# Editing a minibinder against a 2'-5' RNA ligase

The target was a 2'-5' RNA ligase from Streptosporangiales, or possibly one domain of it. The site comprised an exposed strand edge, the loops around it and a neighbouring helix with a hydrophobic face.

Target sequence: MLLWHLLVDDQPQVRELAGRFRERLAGLSGLDPVPDEWLHITTQIVGFADEIPRHEVTAMLTAVTQSLGKLPPITVRIGRVYVYLEGVAMGITPERALDPVREAIREGIAQTITTHHMDDLDDRPVWTPHVSVAYSNADGPTAPILKALADPPEPCEFTVRRAHLVEQVRDGHLYRWEPVAAVPLAGA

Starting binder, 63 residues: VEPPLSLDDYEVKPEGSSDPNVQLIAILDPDNIVEVRLYIKDPETKKVKLRIATHKLDLDDDN

This is the structural model for those sequences.
Amino acid sequence: MLLWHLLVDDQPQVRELAGRFRERLAGLSGLDPVPDEWLHITTQIVGFADEIPRHEVTAMLTAVTQSLGKLPPITVRIGRVYVYLEGVAMGITPERALDPVREAIREGIAQTITTHHMDDLDDRPVWTPHVSVAYSNADGPTAPILKALADPPEPCEFTVRRAHLVEQVRDGHLYRWEPVAAVPLAGA
Amino acid sequence: VEPPLSLDDYEVKPEGSSDPNVQLIAILDPDNIVEVRLYIKDPETKKVKLRIATHKLDLDDDN
Repeated sequence: MLLWHLLVDDQPQVRELAGRFRERLAGLSGLDPVPDEWLHITTQIVGFADEIPRHEVTAMLTAVTQSLGKLPPITVRIGRVYVYLEGVAMGITPERALDPVREAIREGIAQTITTHHMDDLDDRPVWTPHVSVAYSNADGPTAPILKALADPPEPCEFTVRRAHLVEQVRDGHLYRWEPVAAVPLAGA
Repeated sequence: VEPPLSLDDYEVKPEGSSDPNVQLIAILDPDNIVEVRLYIKDPETKKVKLRIATHKLDLDDDN
């Protein structure tokens, strides 16, 4: 699966905050923690790599490079506590601050990928940017998760300077990816 | 009149098992206030309805 991510694992303040979440959640069952090297913000699904012609991937990279190159770097805070139906995440504030990045990527995909519409693969009601710290592996109550995160850690700052095209694969119980390209924002 | 959103109405589920037309987010803020957001997409019209409720997180287990 080809996807666009914002990678966050190379910044120590994000890894440190994810560690504090992991410590709070350590006594709970039914959660699979996300390793530091796989921390990310999922931005846009593209499609299955074997279904997309290579020349369309190259054209998409060119188009996204042009559209992202118009955006200055964006500073946000990571760490608002989200508990959603399938996991626990660090939220982004301001909540809509990363919308221009996603729309620039979506514009490049829409101009170049002809095999399908990107929304055919992502049917969730709204894009809510987040950094997952644990995935649920069982049915369970939400209240214990919220109580473990009570008096939540202070969010950290993060500056978006690039977006990454990755090829994500399932390796048994682990989602992992191989980097394909990094595309800078303006002046990055 | 719809009933208020409650945390007791929602459980976490194994990744990949929830209804893709439903998105629930519980947000915990520094004063231990929980905002619950429920987004529901109509599969025919694709229109999204949002419901929001706010709760104080109960840290005491009174017996």

The binder's first strand paired with target V81 and V83, while the loop before it ran past target L85, S136 and G140. All structures were modelled, so every binding effect here is a prediction rather than a measurement.

## The binder's long loop and first strand

Round 1 made K13->L and D58->Q. The binder's K13 backbone had hydrogen-bonded to target L85 and S136, while D58 only grazed target K147. For this pair, predicted binding was steady. L13 kept those bonds and Q58 stayed peripheral, suggesting that neither original charge mattered much. The starting sequence remained the working design.

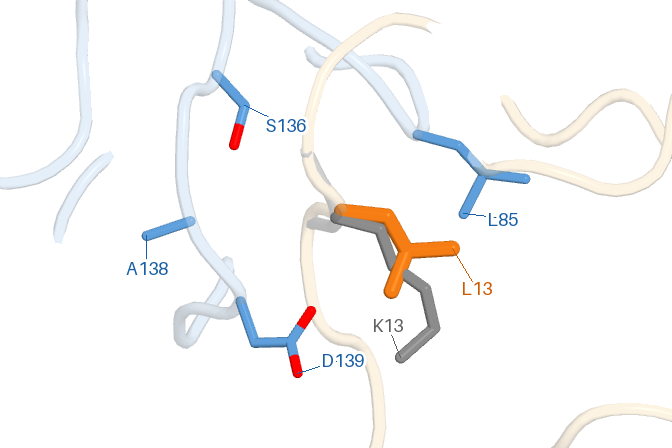
Binder K13->L near target L85, S136, A138 and D139, with the old side chain gray, the new one orange and target residues blue. Throughout, dashed lines are the polar contacts of just the one model drawn; only those that persist from model to model count as bonds in the text.

Round 2 tried E11->N and L24->F, at residues resting on target G140 and L85 respectively. With these in place, the binder was predicted to bind about the same. Both replacements kept those partners, so the larger ring apparently found little extra to grip. Neither edit was kept.

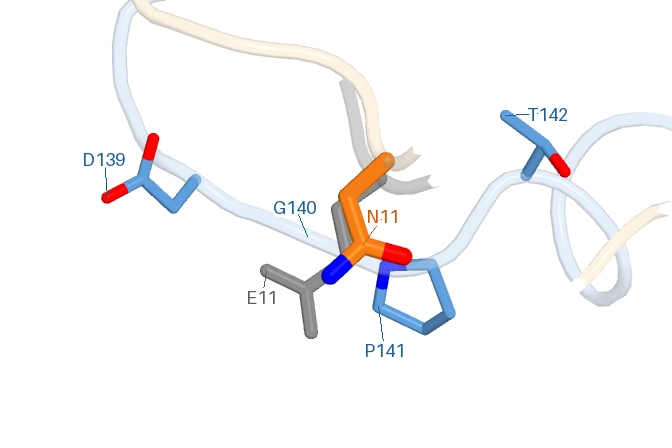
Binder E11->N beside target D139, G140, P141 and T142.

Round 3 paired N21->F with V48->M. Binder N21 had brushed target P125, and V48 had packed against that proline. The edits yielded a predicted equivalent of the working design and were dropped. F21 reached target D123 and M48 stayed on the proline, but an aromatic ring probably gained little beside a carboxylate.

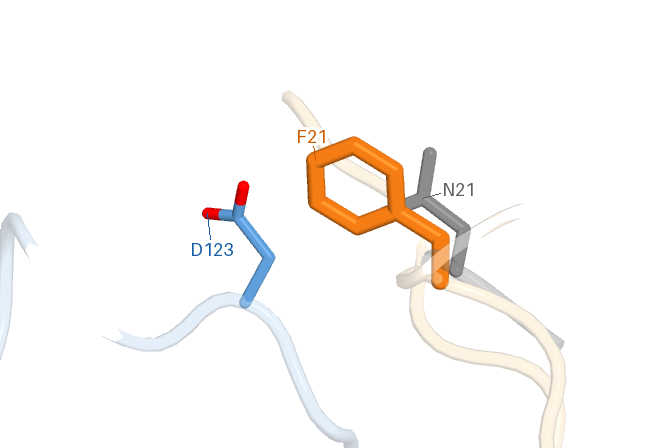
Binder N21->F beside target D123.

## The target's strand edge and its surroundings

Round 4 made E11->H and L28->D. Binder E11 had touched target G140, while L28 paired backbones with target V81 and nestled among V81, L146 and L149. For these edits, predicted binding was lower. H11 added hydrogen bonds to target D139 and G140, but D28 traded the leucine's contacts for a salt bridge to target R80. Vacating the hydrophobic patch was the likelier cost, and both edits were discarded.

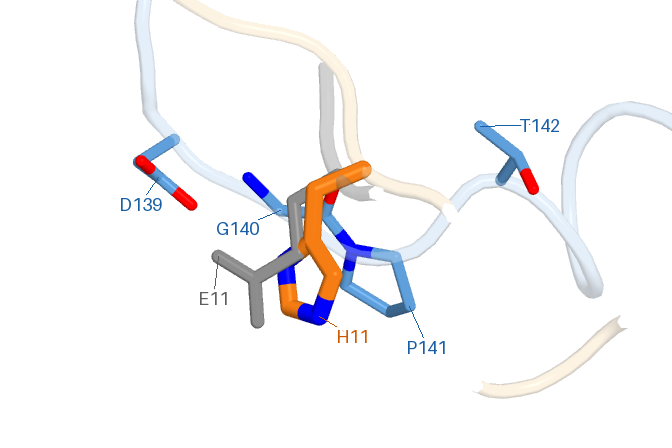
Binder E11->H near target D139, G140, P141 and T142.

Round 5 combined D29->F and N32->D. Binder D29 had formed a salt bridge with target R80, and N32 had touched target A150 and hydrogen-bonded to D151. With both in place, the binder was expected to bind far worse, and neither was kept. No reliable pose emerged, so the lost salt bridge and repulsion from target D151 were only possible explanations.

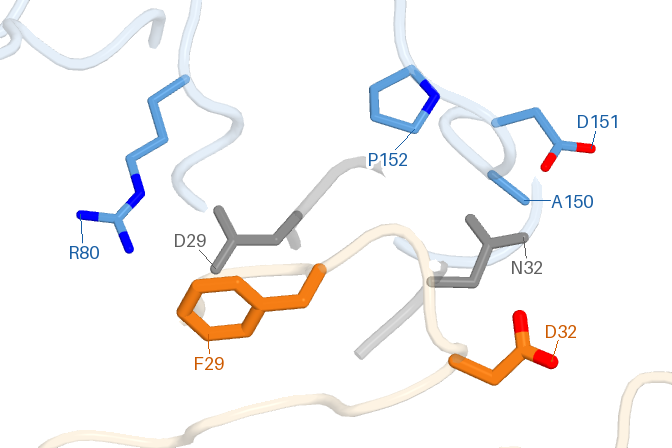
Binder D29->F and N32->D, laid onto the earlier pose, near target R80, A150, D151 and P152.

Round 6 tried Q23->E and I27->V. Binder Q23 had touched target P125 and bonded to the V126 backbone, while I27 lay against target R80 and Y82. The pair yielded equivalent predicted binding and was set aside. E23 exchanged its hydrogen bond for a salt bridge to target R124, perhaps an even trade, and the smaller V27 retained its neighbours.

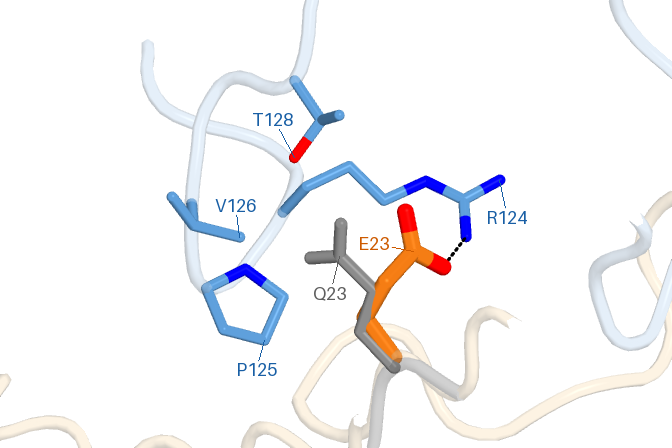
Binder Q23->E near target R124, P125, V126 and T128.

Round 7 made Y10->S and L28->W. Binder Y10 had scarcely reached target T142, while L28 occupied the target's V81, L146 and L149 patch. For this combination, computed binding was lower, so the working design stood. S10 gained backbone bonds to target T142, and W28 preserved the leucine's contacts. The contacts did not explain the loss, though tryptophan's bulk or the missing tyrosine ring might have contributed.

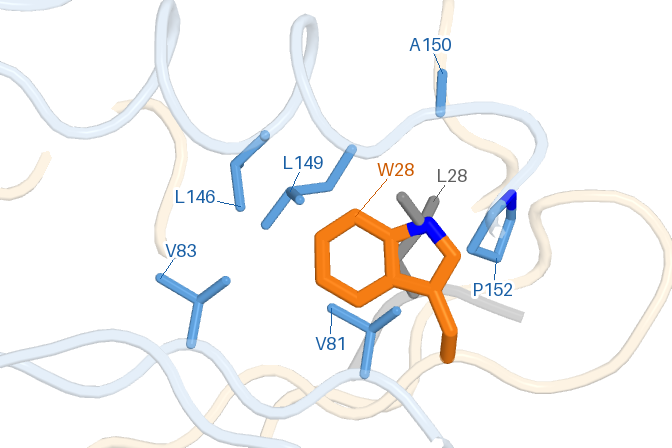
Binder L28->W among target V81, V83, L146 and L149.

Round 8 paired V12->I with A26->N. Binder V12 had packed among target L85, S136, G140 and I145, with a backbone bond to G140. Binder A26 had paired with target V83 and touched L146. With these edits, the model indicated far worse binding, and the pair was dropped. The variant could not be placed confidently. Asparagine may have disturbed the strand pairing, but the round did not separate the edits.

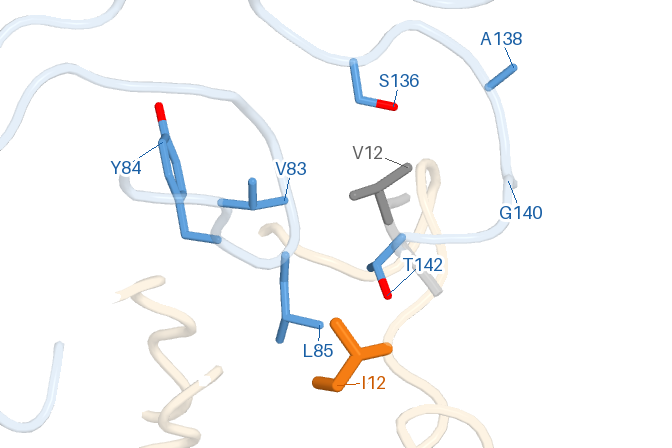
Binder V12->I, laid onto the earlier pose, near target L85, S136, G140 and T142.

## The target's flanking loops

Round 9 tried P30->I and K41->F. Binder P30 had skimmed target D151 and P152, while K41 bonded to the target's D123 backbone and touched P125. The edits yielded a binder predicted to match the working design and were not retained. I30 remained marginal, and F41 lay on target R124 and P125, possibly offsetting its lost hydrogen bond with packing.

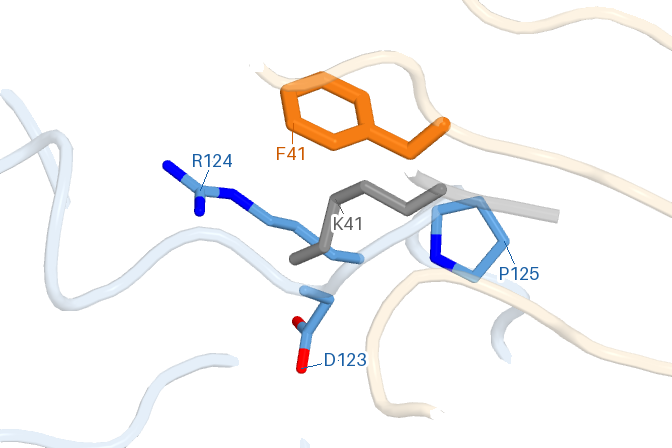
Binder K41->F beside target D123, R124 and P125.

Round 10 made K13->N and A26->M. Binder K13 had made backbone bonds to target L85 and S136, and A26 had paired with target V83 beside L146. For these edits, predicted binding held steady, and neither went forward. N13 kept the bond to target L85, while M26 kept its pairing and packed against target V83 and T142. Position 26 apparently had room for a longer nonpolar side chain.

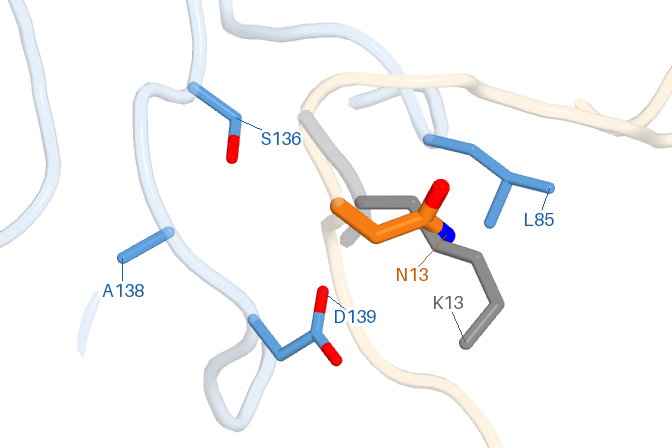
Binder K13->N near target L85, S136, A138 and D139.

Round 11 combined E11->T and V12->R. Both old residues had touched target G140, with the valine also reaching target L85, S136 and I145. With the pair in place, the binder was predicted to bind better and became the working design. T11 packed against target D139 and G140. R12 kept the backbone bond to target G140 and added hydrogen bonds to target S136 and the backbones of S29, G30 and A138. Those bonds, or removing a negative charge near target D139, could have helped.

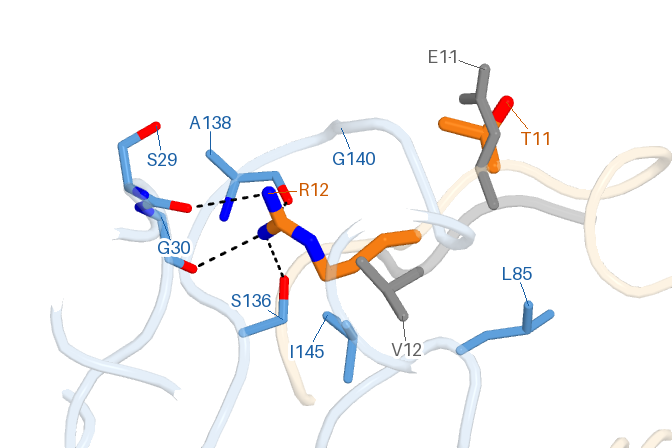
Binder V12->R and E11->T near target S29, G30, S136, A138 and G140.

Round 12 tried S6->N and R12->I. Binder S6 had no persistent target contact, whereas R12 held the hydrogen-bond network just described. The edits yielded equivalent predicted binding, so the working design kept S6 and R12. N6 found no partner, and I12 packed against target L85, T142 and I145 while preserving the G140 backbone bond. Nonpolar packing seemed able to replace arginine's polar contacts.

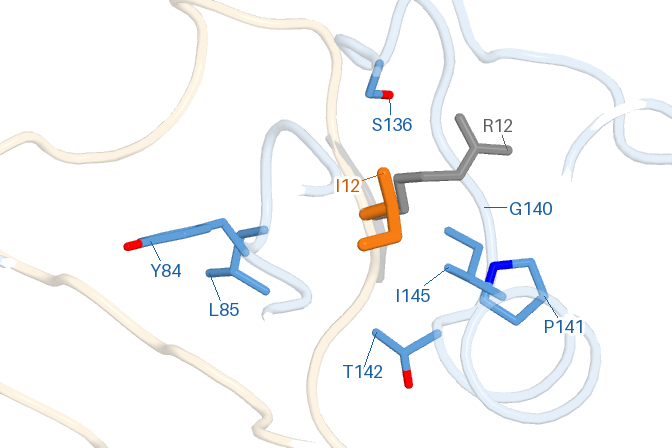
Binder R12->I among target L85, G140, T142 and I145.

Round 13 paired P3->L with R12->I. Binder P3 had made no lasting contact, while R12 again started from its network around target S136. For this pair, predicted binding was higher, and both edits joined T11 in the working design. I12 packed against target E86, G87, S136, G140 and I145, and the binder's Y10 and T11 backbones gained bonds to target T142. The loop may have seated better, but L3 had no steady partner, so its contacts did not explain the difference from round 12.

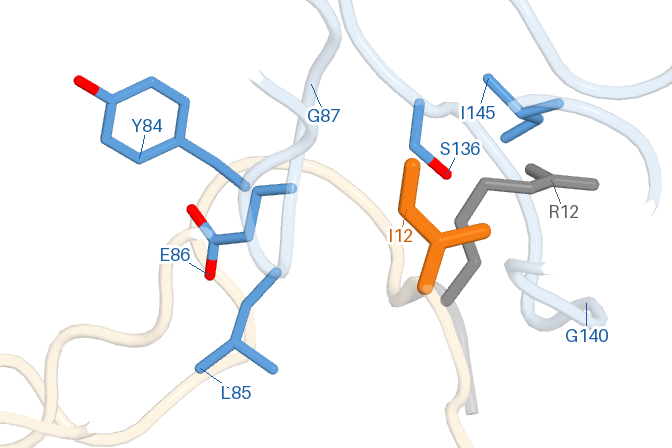
Binder R12->I among target E86, G87, S136, G140 and I145.

## The hydrophobic patch and nearby charges

Round 14 made L28->F and R37->E. Binder L28 had sat on target V81, L146 and L149, while R37 formed a salt bridge with target E95 near R80. With these in place, the binder was expected to bind far worse, and both were discarded. F28 kept the leucine's contacts and also reached target A150 and P152, but E37 faced target E95 with a like charge. That reversal was a plausible cause, although the ring could also have fitted poorly.

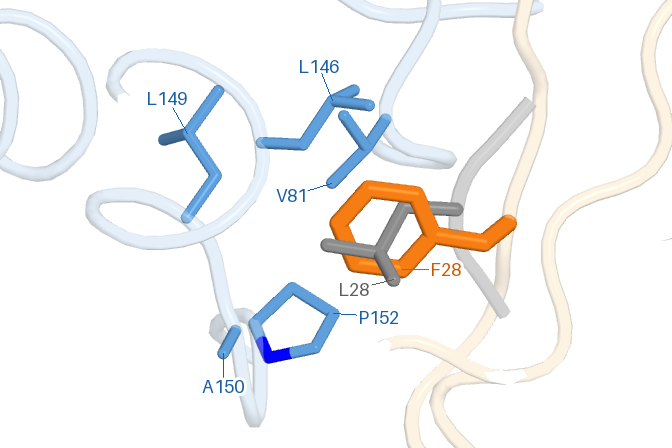
Binder L28->F among target V81, L146, L149, A150 and P152.

## The binder loop beside target G140 and T142

Round 15 tried T11->G and I12->V. The binder's T11 backbone had bonded to target T142, and I12 had sat among target G87, S136 and I145. The edits yielded a far looser binder in the prediction and were dropped. G11 made only glancing contact, and binder Y10 lost its hold on target T142, though V12 still packed and bonded to target G140. Glycine's flexibility may have unsettled the loop.

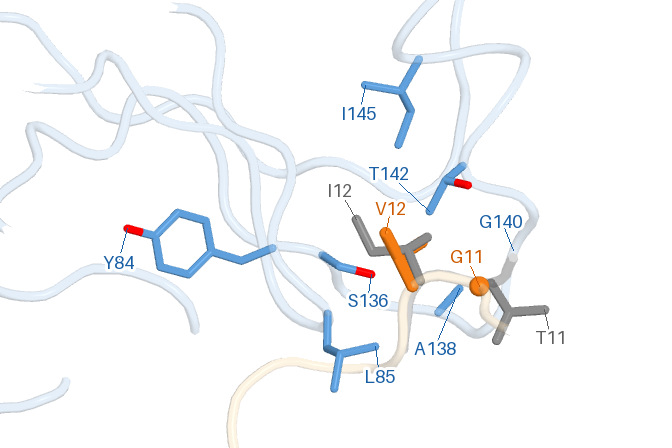
Binder I12->V and T11->G near target L85, S136, G140, T142 and I145.

Round 16 combined T11->Y and L24->I, replacing residues that had bonded to target T142 and leaned on target L85 respectively. For these edits, predicted binding was lower, leaving the working design unchanged. Y11 kept its bond and covered target G140 and P141, while I24 added a backbone bond to target L85. Binder Y10 lost its packing on target T142, a possible cost, but the contacts gave no clear explanation.

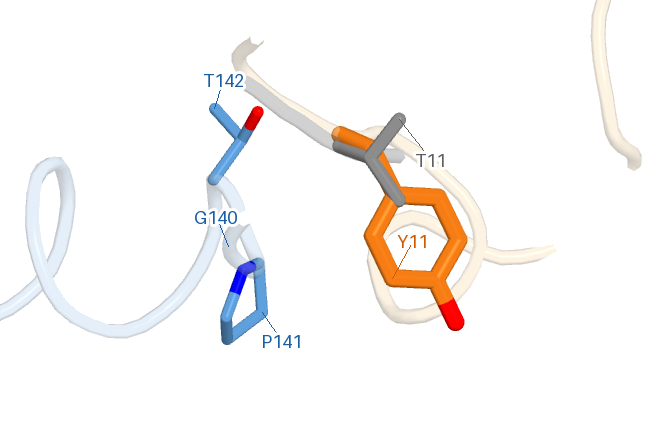
Binder T11->Y beside target G140, P141 and T142.

Round 17 made T11->I and I12->L. Binder T11 had supplied a backbone bond to target T142, and I12's neighbours had included target E86 and G87. With both edits, the binder was predicted to bind worse, and neither was kept. I11 touched target G140 but lost threonine's bond, while L12 packed against target S136, T142 and I145, leaving E86 and G87. Shape probably mattered here beyond hydrophobicity alone.

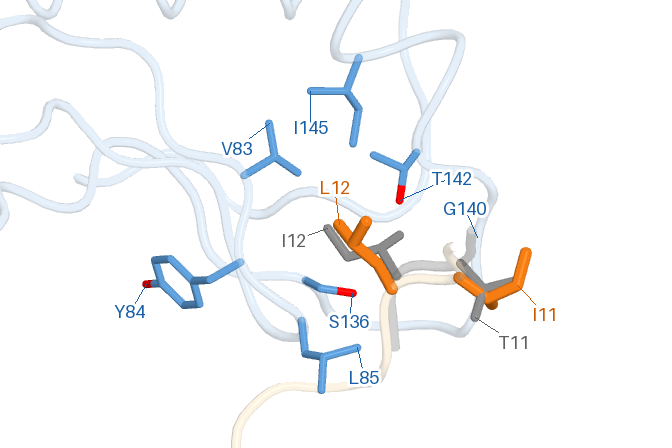
Binder I12->L and T11->I near target S136, G140, T142 and I145.

Round 18 tried Y10->S and P30->W. Binder Y10 had packed against target T142 and bonded to it through the backbone, while P30 just brushed target P152. The pair yielded a much looser predicted binder and was rejected. S10 kept the bonds but lost the packing, and W30 remained marginal. Together with round 7, this suggested a role for the tyrosine ring, though replacing proline could also have altered the binder's loop.

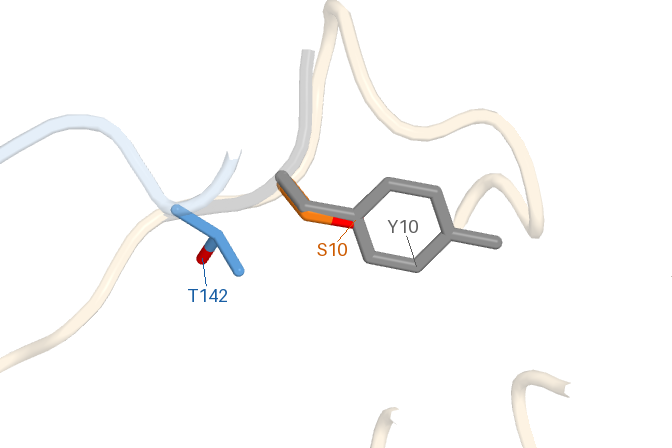
Binder Y10->S beside target T142.

## The whole interface

The best design came from round 13 and carried P3->L, E11->T and V12->I relative to the start. It was predicted to bind far better than the starting binder, with a confidently modelled interface.

Final sequence: VELPLSLDDYTIKPEGSSDPNVQLIAILDPDNIVEVRLYIKDPETKKVKLRIATHKLDLDDDN

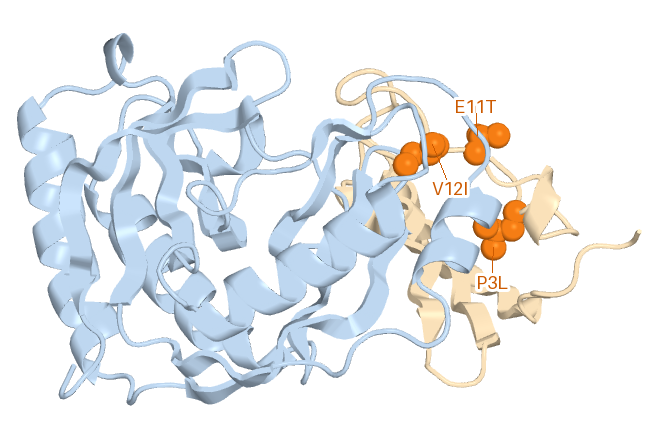
The whole final complex, with the target pale blue, the binder pale orange and side chains that differ from the start as orange spheres.

The predictions favored a binder loop held by backbone bonds to target G140 and T142, with tyrosine at binder position 10, threonine at 11 and isoleucine at 12. Arginine also served at 12, through polar contacts. Along the target's strand edge, they favored intact pairing at binder positions 26 and 28, with alanine or methionine at 26 and leucine at 28 against target V81, L146 and L149. They also favored retaining binder D29 opposite target R80 and binder R37 opposite target E95. Binder positions 13, 21, 23, 27, 41 and 48 tolerated the replacements tried without predicted gain.

The choices to avoid, by these predictions, were serine at binder position 10, glycine or a bulky hydrophobic residue at 11, leucine at 12, asparagine at 26, aspartate or an aromatic ring at 28, aspartate at 32, and removal of the salt bridges at 29 or 37. Every round changed two residues, so each single-position preference remained an inference.